The target was a bacterial GH18 domain-containing protein.

Target sequence: MSKFNFAVYAEGIMYPDNTQQPVYTTVSQLQNSGFTTLILGLFHIGRNYSIQPSQIMGDIYFNNTLVISEGRYVGDPGWPALINSALGGSVNRLCASIGGGGVMDFETLQKIYQQNDNSYAGTNLANNLAVLKQTFPAISIIDLDCEDNYDLPSFVAFCQLANSLGFDLTFCPYTYQQFWTSALQQLNNTNKGAVKWWNLQCYNGGYGNQPSQWAQAITEAIPGFDTTAFIVAGDWTNDSPAQVQSLMKSFHGSTSVGGGFIWTLDQIVANDSSNPQQLMTAYVKAISVGLGNVL

Starting minibinder sequence: MINFRAVDESLRRRILSVLRHTPNNGLPEETKRKQEQLAEILEALIAGDEDVDIGDYSEDDLEAQMGSNDYAKGLIMEDVREAMAAA

This is the structural model for those sequences.
């Protein structure tokens, strides 16, 4: 049987100043949970907002914390070691996710691109993305959680920049299917194999999304594209493990579904603070059983 | 009180996106109710319904309903305050 991708988005709980539990504890729990993919989210692209201190365009934030500025790592000095050691046990993939709801990250990317003659070359952003790779060599994927601005030229160019720096890519769509299939088509032509899978949101704003329908949209845009196991279907912690299992069961038999993801680890730990590893394992089991893995 | 009619469509969509992507199963029932109501108000305003009742939402109410997404929340609250000052 193929091994499923069991992914989880993890936010501020993964930064040393968090008030939930030590990062090294969370890493140990994840490594024993059955989650295979840790997606650090969300990274943000600074704009000239004056929210303390004033942002510099192209600087990189992890949640509310400035971590890379003007070609230098400026985050907590112990954080890189904690994250670079997160591979182990069940965890075999680390991703950095950019975007999410309520921010202006992809609008900012478009602005940087257009102001620099339709290129990222020589920009603060490009230098900082290189520093991200250098500082966190264990992070192998940039996840594009674009929810604010759907500009194809700047989006594709950013994906090409990230890939040139040694990152593979994942997409995290919930709507605007044609934008995502167009981006995949262009990257399949210029950077074949760089987009590894899609983290398809099947909850809340993505409620009703069917992985088979999204896989069909991919093959319609790119005849002959192999969608086998290409979609990682997502749910969130408003759903119990039993409800996650039900959702995953509804995708049973789809050859395009290669796993599932949960939004977010922070809430899993908050929901069972006395034994969060048990709840992590329950979500992994829910995905596995729902998708048809025999235990 | 926040006048969501004075908030532009981009800011309404950003608030709605945070409300739609923030798990809320640990929040008080009254907060969940107000969050659902706010999402419906914003959807109506985005759809062009000028008659929707926008209710009584303080800045503290809005902050509570957006949960722990501190980066997006910080940007949104700055822009809401700016929109209220300009109105």
């Amino acid at each position: 049987m193929s091994k499923f991708n069991f992914a989880v988005y993890a936010e501020g709980i993964m930064y040393p100043d968090n008030t939930q539990q030590p990062v090294y504890t969370t890493v140990s729990q994840l490594q024993n949970s059955g989650f295979t993919t840790l997606i650090l989210g969300l990274f943000h692209i600074g704009r000239n907002y004056s929210i303390q201190p004033s942002q510099i365009m192209g600087d990189i934030y992890f949640n509310n914390t400035l971590v890379i500025s003007e070609g230098r790592y400026v985050g907590d000095p112990g954080w890189p070691a904690l994250i670079n050691s997160a591979l182990g046990g069940s965890v075999n993939r680390l991703c950095a996710s950019i975007g999410g709801g309520g921010v202006m990250d992809f609008e900012t990317l478009q602005k940087i691109y257009q102001q620099n003659d339709n290129s990222y070359a020589g920009t603060n952003l490009a230098n900082n993305l290189a520093v991200l790779k250098q500082t966190f060599p264990a992070i192998s994927i940039i996840d594009l959680d674009c929810e604010d601005n759907y500009d194809l030229p700047s989006f594709v160019a950013f994906c090409q920049l990230a890939n040139s720096l040694g990152f593979d890519l994942t997409f995290c769509p919930y709507t605007y299917q044609q934008f995502w299939t167009s981006a995949l088509q262009q990257l399949n032509n210029t950077n074949k194999g760089a987009v590894k899978w899609w983290n398809l949101q099947c909850y809340n704003g993505g409620y009703g999304n069917q992985p088979s329908q999204w896989a069909q949209a991919i093959t319609e845009a790119i005849p002959g594209f192999d969608t086998t196991a290409f979609i990682v279907a997502g749910d969130w912690t408003n759903d119990s493990p039993a409800q996650v299992q039900s959702l995953m069961k509804s995708f049973h038999g789809s050859t395009s579904v290669g796993g599932g993801f949960i939004w977010t680890l922070d809430q899993i730990v908050a929901n069972d603070s006395s034994n969060p590893q048990q709840l992590m394992t329950a979500y992994v089991k829910a995905i596995s059983v729902g998708l048809g893995n025999v235990l | 009180m926040i006048n969501f009619r004075a908030v532009d469509e981009s800011l309404r969509r950003r608030i709605l996106s945070v409300l739609r992507h923030t798990p809320n199963n640990g929040l008080p029932e009254e907060t969940k109710r107000k969050q659902e109501q706010l999402a419906e108000i914003l959807e109506a305003l985005i759809a062009g319904d000028e008659d929707v009742d926008i209710g009584d939402y303080s800045e503290d109410d809005l902050e509570a309903q957006m949960g722990s997404n501190d980066y997006a929340k910080g940007l949104i609250m700055e822009d809401v305050r700016e929109a209220m000052a300009a109105a």

Every structure and binding outcome described here was computed, not measured.

The first mutant combined Ser17His, in the binder's first helix, with Tyr71Trp, in its fourth, and the pair seemed to hurt predicted binding badly. Ser17 had rested on the target's Gly101 and hydrogen-bonded to its Glu147. Tyr71 had nestled among the target's His44, Tyr61, Asn63, Asn64 and Val103, with a hydrogen bond to Gln55. Both replacements added bulk, but the mutant could not be placed reliably on the target, and neither change could be blamed alone. The starting sequence remained the working design.

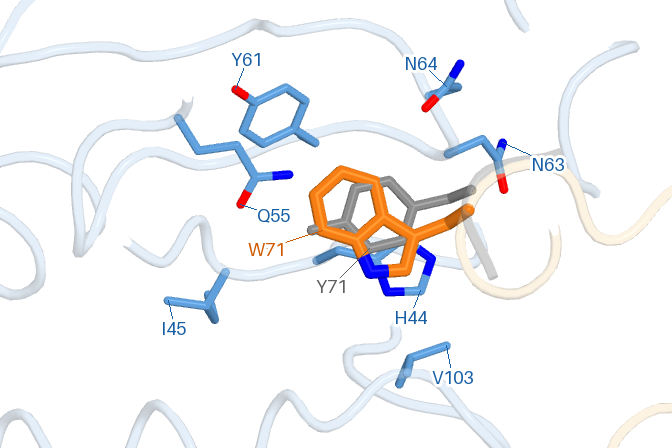
Tyr71Trp, with the old side chain in gray, the new one in orange, and target residues including His44, Gln55 and Tyr61 in blue. Each close-up shows one of several predicted models, with close polar atoms joined by dashes; the text goes by what most predictions agree on, which may be fewer bonds.

For the mutant with His21Val in the first helix and Asp70Ile in the fourth, binding was expected to be far weaker than the working design's. His21 had lain against the target's Tyr174 and hydrogen-bonded to Gln201, while its backbone bonded to Trp263. Asp70 had touched the target's Asn64. No dependable arrangement emerged for the mutant, though branched hydrocarbons plausibly made poor partners for these polar neighbors.

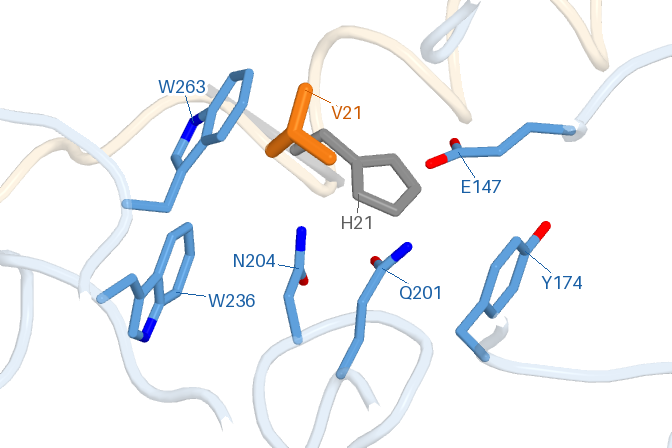
His21Val beside target residues including Glu147, Tyr174, Gln201 and Trp263.

In the Tyr71Met mutant, the modelled interaction with the target was greatly weakened. Its position on the target was uncertain, so no new contacts could be read. Methionine kept some hydrophobic character but gave up the flat ring and the hydroxyl, which suggested that greasiness alone was not enough for the pocket around the target's His44 and Tyr61.

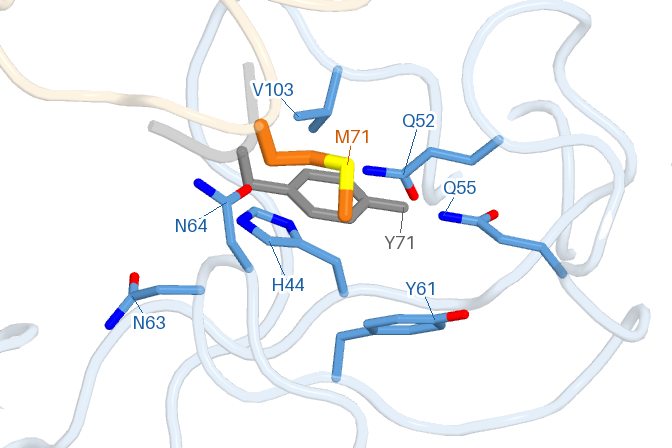
Tyr71Met among target residues including His44, Gln55, Tyr61 and Val103.

The predicted interaction between the target and the Asp79Ile mutant suffered heavily. From the binder's fourth helix, Asp79 had both leaned on the target's Tyr49 and hydrogen-bonded to it. An isoleucine side chain could not make that bond, which may have mattered, although the mutant gave no trustworthy complex in which to check.

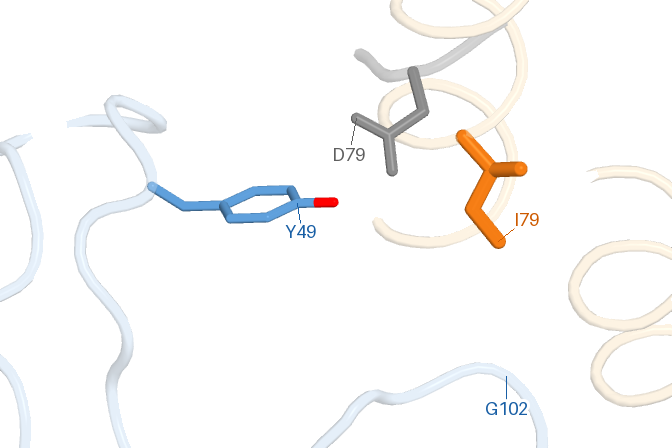
Asp79Ile, laid onto the earlier design's pose, with the target's Tyr49 and Gly102.

With Tyr71Trp alone set against the working design, the advantage in predicted binding went to the working design, by a wide margin. Tryptophan still occupied the pocket and reached the target's Ile45 and Gly46, but it lost touch with Asn63 and Asn64 and met Gln55 without a hydrogen bond. Elsewhere, the binder's Leu75 gained contact with the target's Val103, while the binder's Arg14 lost its hydrogen bond to the backbone of the target's Gly102. Here the new packing apparently did not repay the lost polar contacts.

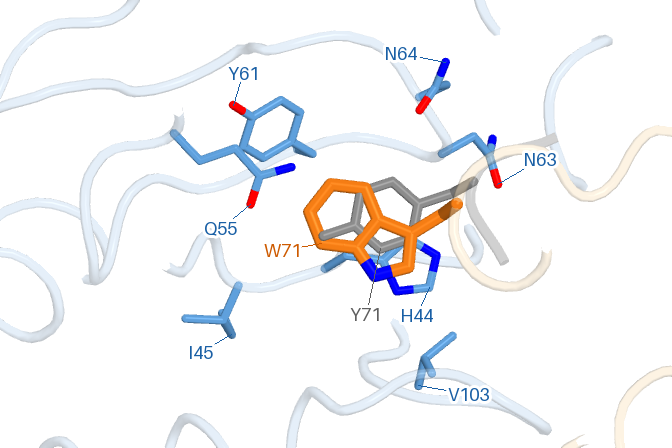
Tyr71Trp with target residues including Ile45, Gln55, Asn63 and Asn64.

Val18Leu in the first helix, together with Ala72Leu in the fourth, seemed to damage computed binding severely. Val18 had only grazed the target's Gly101 and Gly102, and Ala72 had sat directly on Gly102. The mutant had no convincing placement. Since glycines let a partner come right up to the backbone, there may have been too little room for one or both leucines.

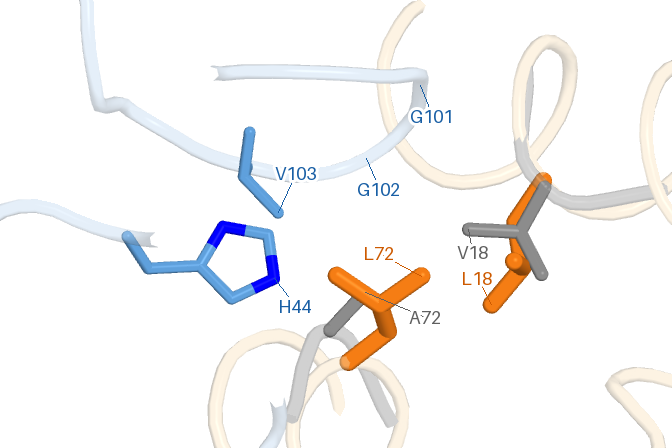
Ala72Leu and Val18Leu near the target's His44, Gly101, Gly102 and Val103.

For the Asp70Glu mutant, expected binding was on par with the working design's. Glutamate touched the target's Asn64 just as aspartate had, so the position appeared to tolerate a longer side chain of the same charge. The change was not kept.

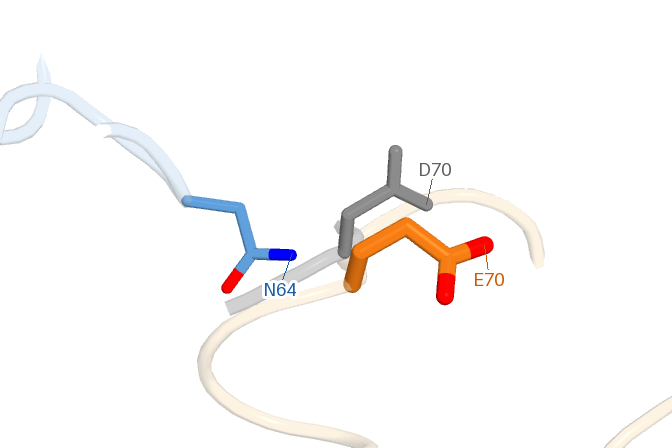
Asp70Glu next to the target's Asn64.

In the mutant pairing His21Lys with Gly26Leu, the predicted interaction was strengthened. Lysine gave up histidine's contact with the target's Tyr174, kept the hydrogen bonds to Gln201 and Trp263, and added a salt bridge to Glu147. In the loop after the binder's first helix, where glycine had made no lasting contact, Leu26 settled on the target's helical Ala270 and Asn271. The binder's neighboring Asn25 traded a hydrogen bond to the backbone of the target's Thr237 for one to Asn271. Charge pairing, added packing or both could have accounted for the gain, and both changes entered the working design.

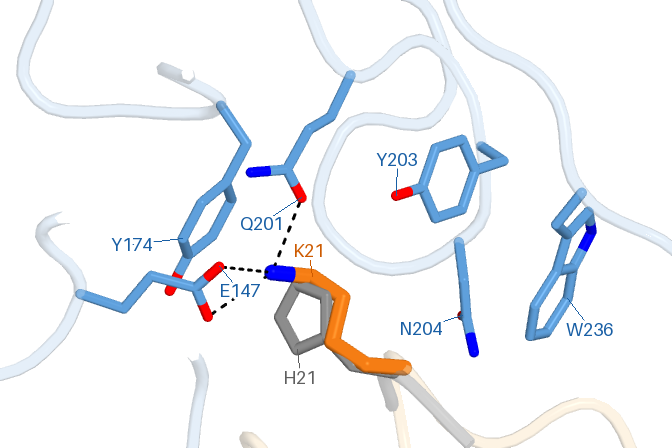
His21Lys with target residues including Glu147, Tyr174 and Gln201.

The modelled interaction between the target and a mutant carrying Ser17Asn, Tyr71Trp and Glu78Ala suffered. Asn17 replaced serine's contacts with hydrogen bonds to the target's Tyr174 and the backbone of Glu147. Trp71 bonded to the backbone of the target's Val103 but lost Gln55, Asn63 and Asn64. In the fourth helix, Ala78 touched the target's Ile51 as glutamate had. The binder's Arg14 again lost its bond to the target's Gly102, echoing Tyr71Trp alone, though the three effects could not be separated.

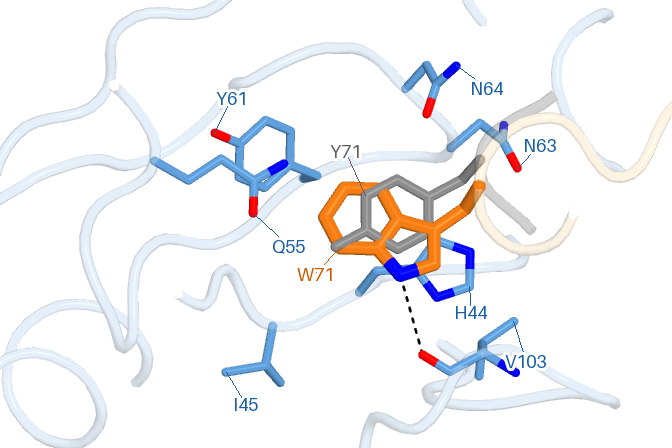
Tyr71Trp amid target residues including His44, Tyr61 and Val103.

Between the working design and a mutant with Leu26Tyr and Tyr71Trp, predicted binding strongly favored the working design. Tyr26 lay against the target's Gln267 instead of Ala270 and Asn271, and the binder's Asn25 switched back from the target's Asn271 to Thr237. Trp71 made no hydrogen bond to the target's Gln55, and the bond from the binder's Arg14 to the target's Gly102 disappeared once more. Either disturbed patch could have contributed.

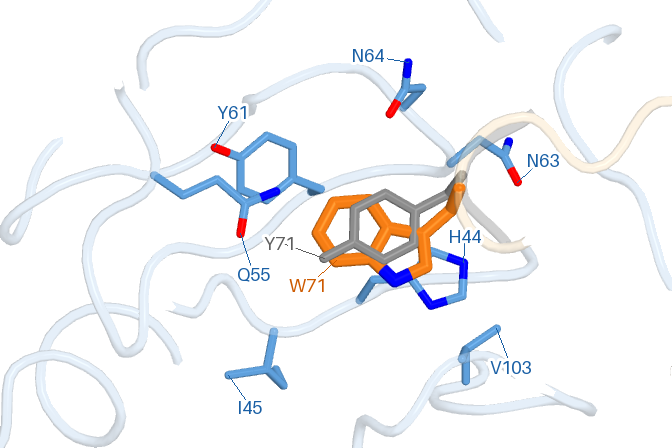
Tyr71Trp alongside target residues including Gln55, Tyr61 and Asn63.

Asp79Asn appeared to hurt predicted binding. In the working design at this stage, Asp79 rested on the target's Ile51, whereas asparagine merely brushed Ser50. The two side chains were close in size, so this result, taken with Asp79Ile, suggested that the carboxylate helped seat the helix against this target loop.

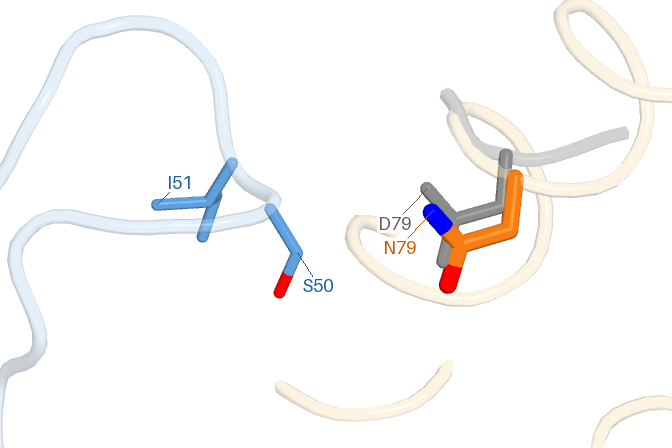
Asp79Asn with the target's Ser50 and Ile51.

For the mutant with Ser17Glu and Ala72Val, binding was expected to be much weaker than the working design's. Glu17 stayed on the target's Gly101, but where serine had offered Glu147 a hydrogen bond, it brought another negative charge. Val72 kept alanine's contact with the target's Gly102 and added Val103. Repulsion was a natural explanation, though a cost from the bulkier valine could not be excluded.

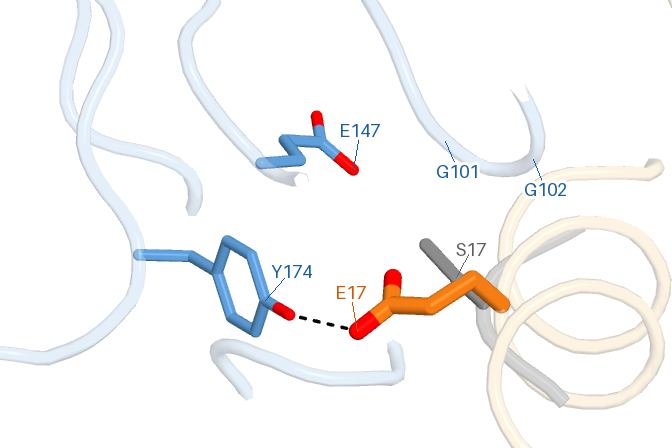
Ser17Glu near the target's Gly101, Gly102, Glu147 and Tyr174.

In the Val18Ala mutant, the computed interaction was strengthened. Alanine, like valine, only skimmed the target's Gly101 and Gly102, so its own contacts explained little. However, the binder's Ile76 now reached the target's Gly102, hinting that a smaller side chain let the binder fit more snugly around the glycine loop. Ala18 joined the working design.

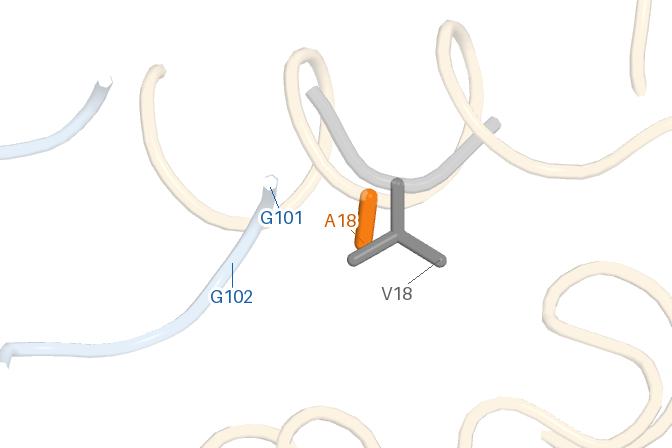
Val18Ala beside the target's Gly101 and Gly102.

The predicted interaction between the target and the mutant with Leu19Phe, Leu27Phe and Ser58Thr benefited. Binder position 19, in the first helix, hardly met the target's Asn204 before or after, and loop positions 27 and 58 made no persistent target contact either way. The differences lay elsewhere. The binder's Arg20 gained a salt bridge to the target's Glu147 and contact with Tyr174. The binder's Ser17 moved its hydrogen bond from the target's Glu147 to the backbone of Gly102, which the binder's Arg14 released altogether. The first helix may have shifted, but no single change could be credited. All three were carried forward.

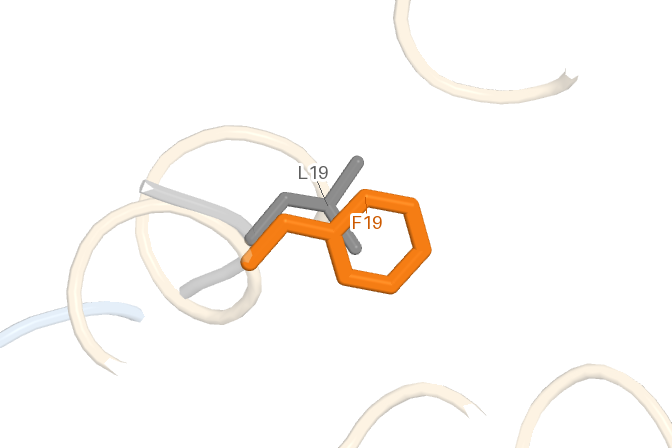
Leu19Phe, with no target residue near enough to be drawn.

Glu78Gln against the working design was a tie in predicted binding. Glu78 had by then been lying on the target's Tyr49 and Gln52. Glutamine instead hydrogen-bonded to the target's Ser50 and the backbone of Ile51, and leaned on Ile51 too. One set of contacts seemed about as good as the other, and glutamate stayed.

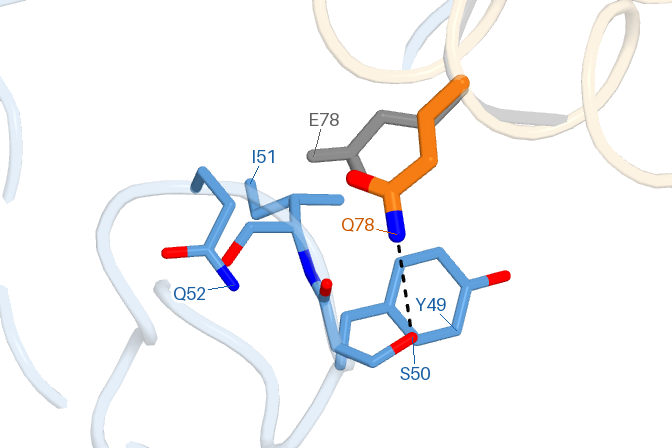
Glu78Gln with the target's Tyr49, Ser50, Ile51 and Gln52.

Arg20Ala with Tyr71Trp seemed to reduce modelled binding sharply. Arg20 had paired with the target's Glu147, lain along Tyr174, Asn204 and Gly205, and hydrogen-bonded to Gln201 and Asn204. Alanine retained only the bond from its own backbone to Asn204. The binder's Lys21 also stopped packing against the target's Glu147, and Trp71 lacked tyrosine's hydrogen bond to the target's Gln55. Stripping away the arginine's network was probably costly, although that change was not tested alone.

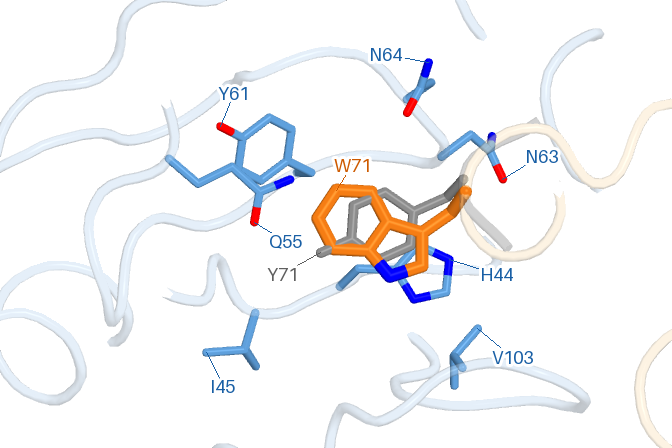
Tyr71Trp surrounded by target residues including His44, Ile45 and Gln55.

For the mutant with Lys21Arg and Tyr71Trp, expected binding was about level with the working design's. Arginine preserved lysine's contacts, by then including salt bridges to the target's Asp145 and Glu147, and added a hydrogen bond to Tyr203. Trp71 exchanged the hydrogen bond to the target's Gln55 and contact with Asn63 for packing on Ile45, Gly46 and Gln55, while the binder's Leu75 reached the target's Val103. Arginine may have offset a penalty from tryptophan. Alternatively, tryptophan may have cost less because the binder's Arg14 had already lost the bond that Tyr71Trp earlier disrupted. Neither change was kept.

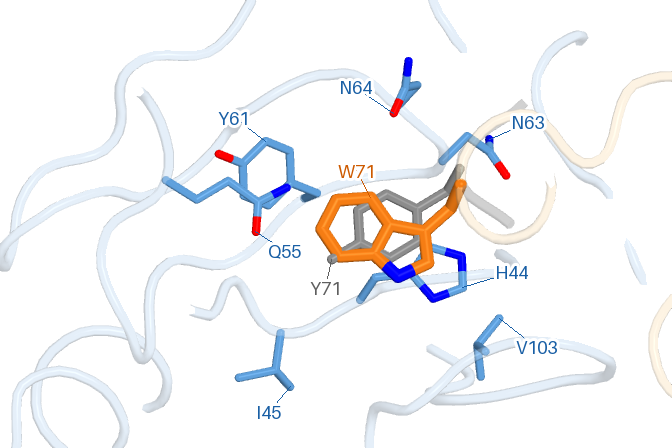
Tyr71Trp and nearby target residues, including Ile45, Gln55, Tyr61 and Val103.

The best design overall therefore carried Val18Ala, Leu19Phe, His21Lys, Gly26Leu, Leu27Phe and Ser58Thr. Its interface was modelled with confidence, and its predicted binding was far better than the starting design's.

Final sequence: MINFRAVDESLRRRILSAFRKTPNNLFPEETKRKQEQLAEILEALIAGDEDVDIGDYTEDDLEAQMGSNDYAKGLIMEDVREAMAAA

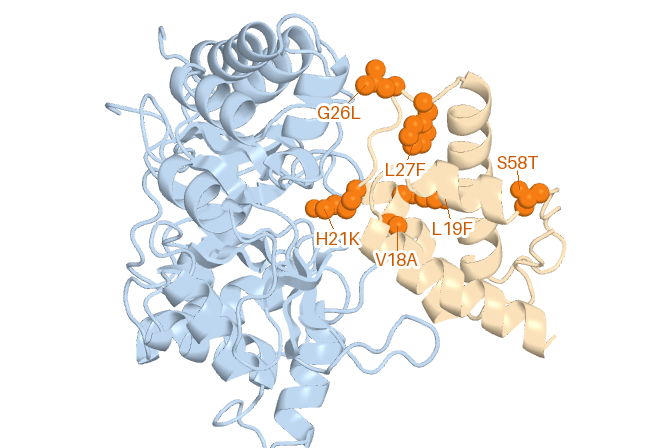
The whole final complex, with the target in pale blue, the binder in pale orange, and the side chains that differ from the start as orange spheres.

The predictions favored long, positively charged side chains at binder positions 20 and 21, facing the acidic patch at the target's Asp145 and Glu147. They favored small residues, the binder's Ser17, Ala18 and Ala72, against the target's Gly101 and Gly102. In the binder's loop, Pro23 lay on the target's Trp236 and Trp263, Asn24 and Asn25 hydrogen-bonded to the target's Asn238, and Leu26 covered the target's Ala270 and Asn271, though none of these was tested alone. On the binder's fourth helix, the preference was for tyrosine at 71, with its ring in the pocket and a hydrogen bond to the target's Gln55, and for aspartate at 79 beside the target's Tyr49. Binder positions 70 and 78 tolerated conservative changes.

The predictions argued against removing the binder's carboxylate at 79 and against methionine or tryptophan at 71, where tryptophan at best broke even in company with Arg21. On the less direct evidence of combined changes, they also discouraged an acid at binder position 17, extra bulk beside the target's glycine loop, and short nonpolar side chains at binder positions 20 and 21.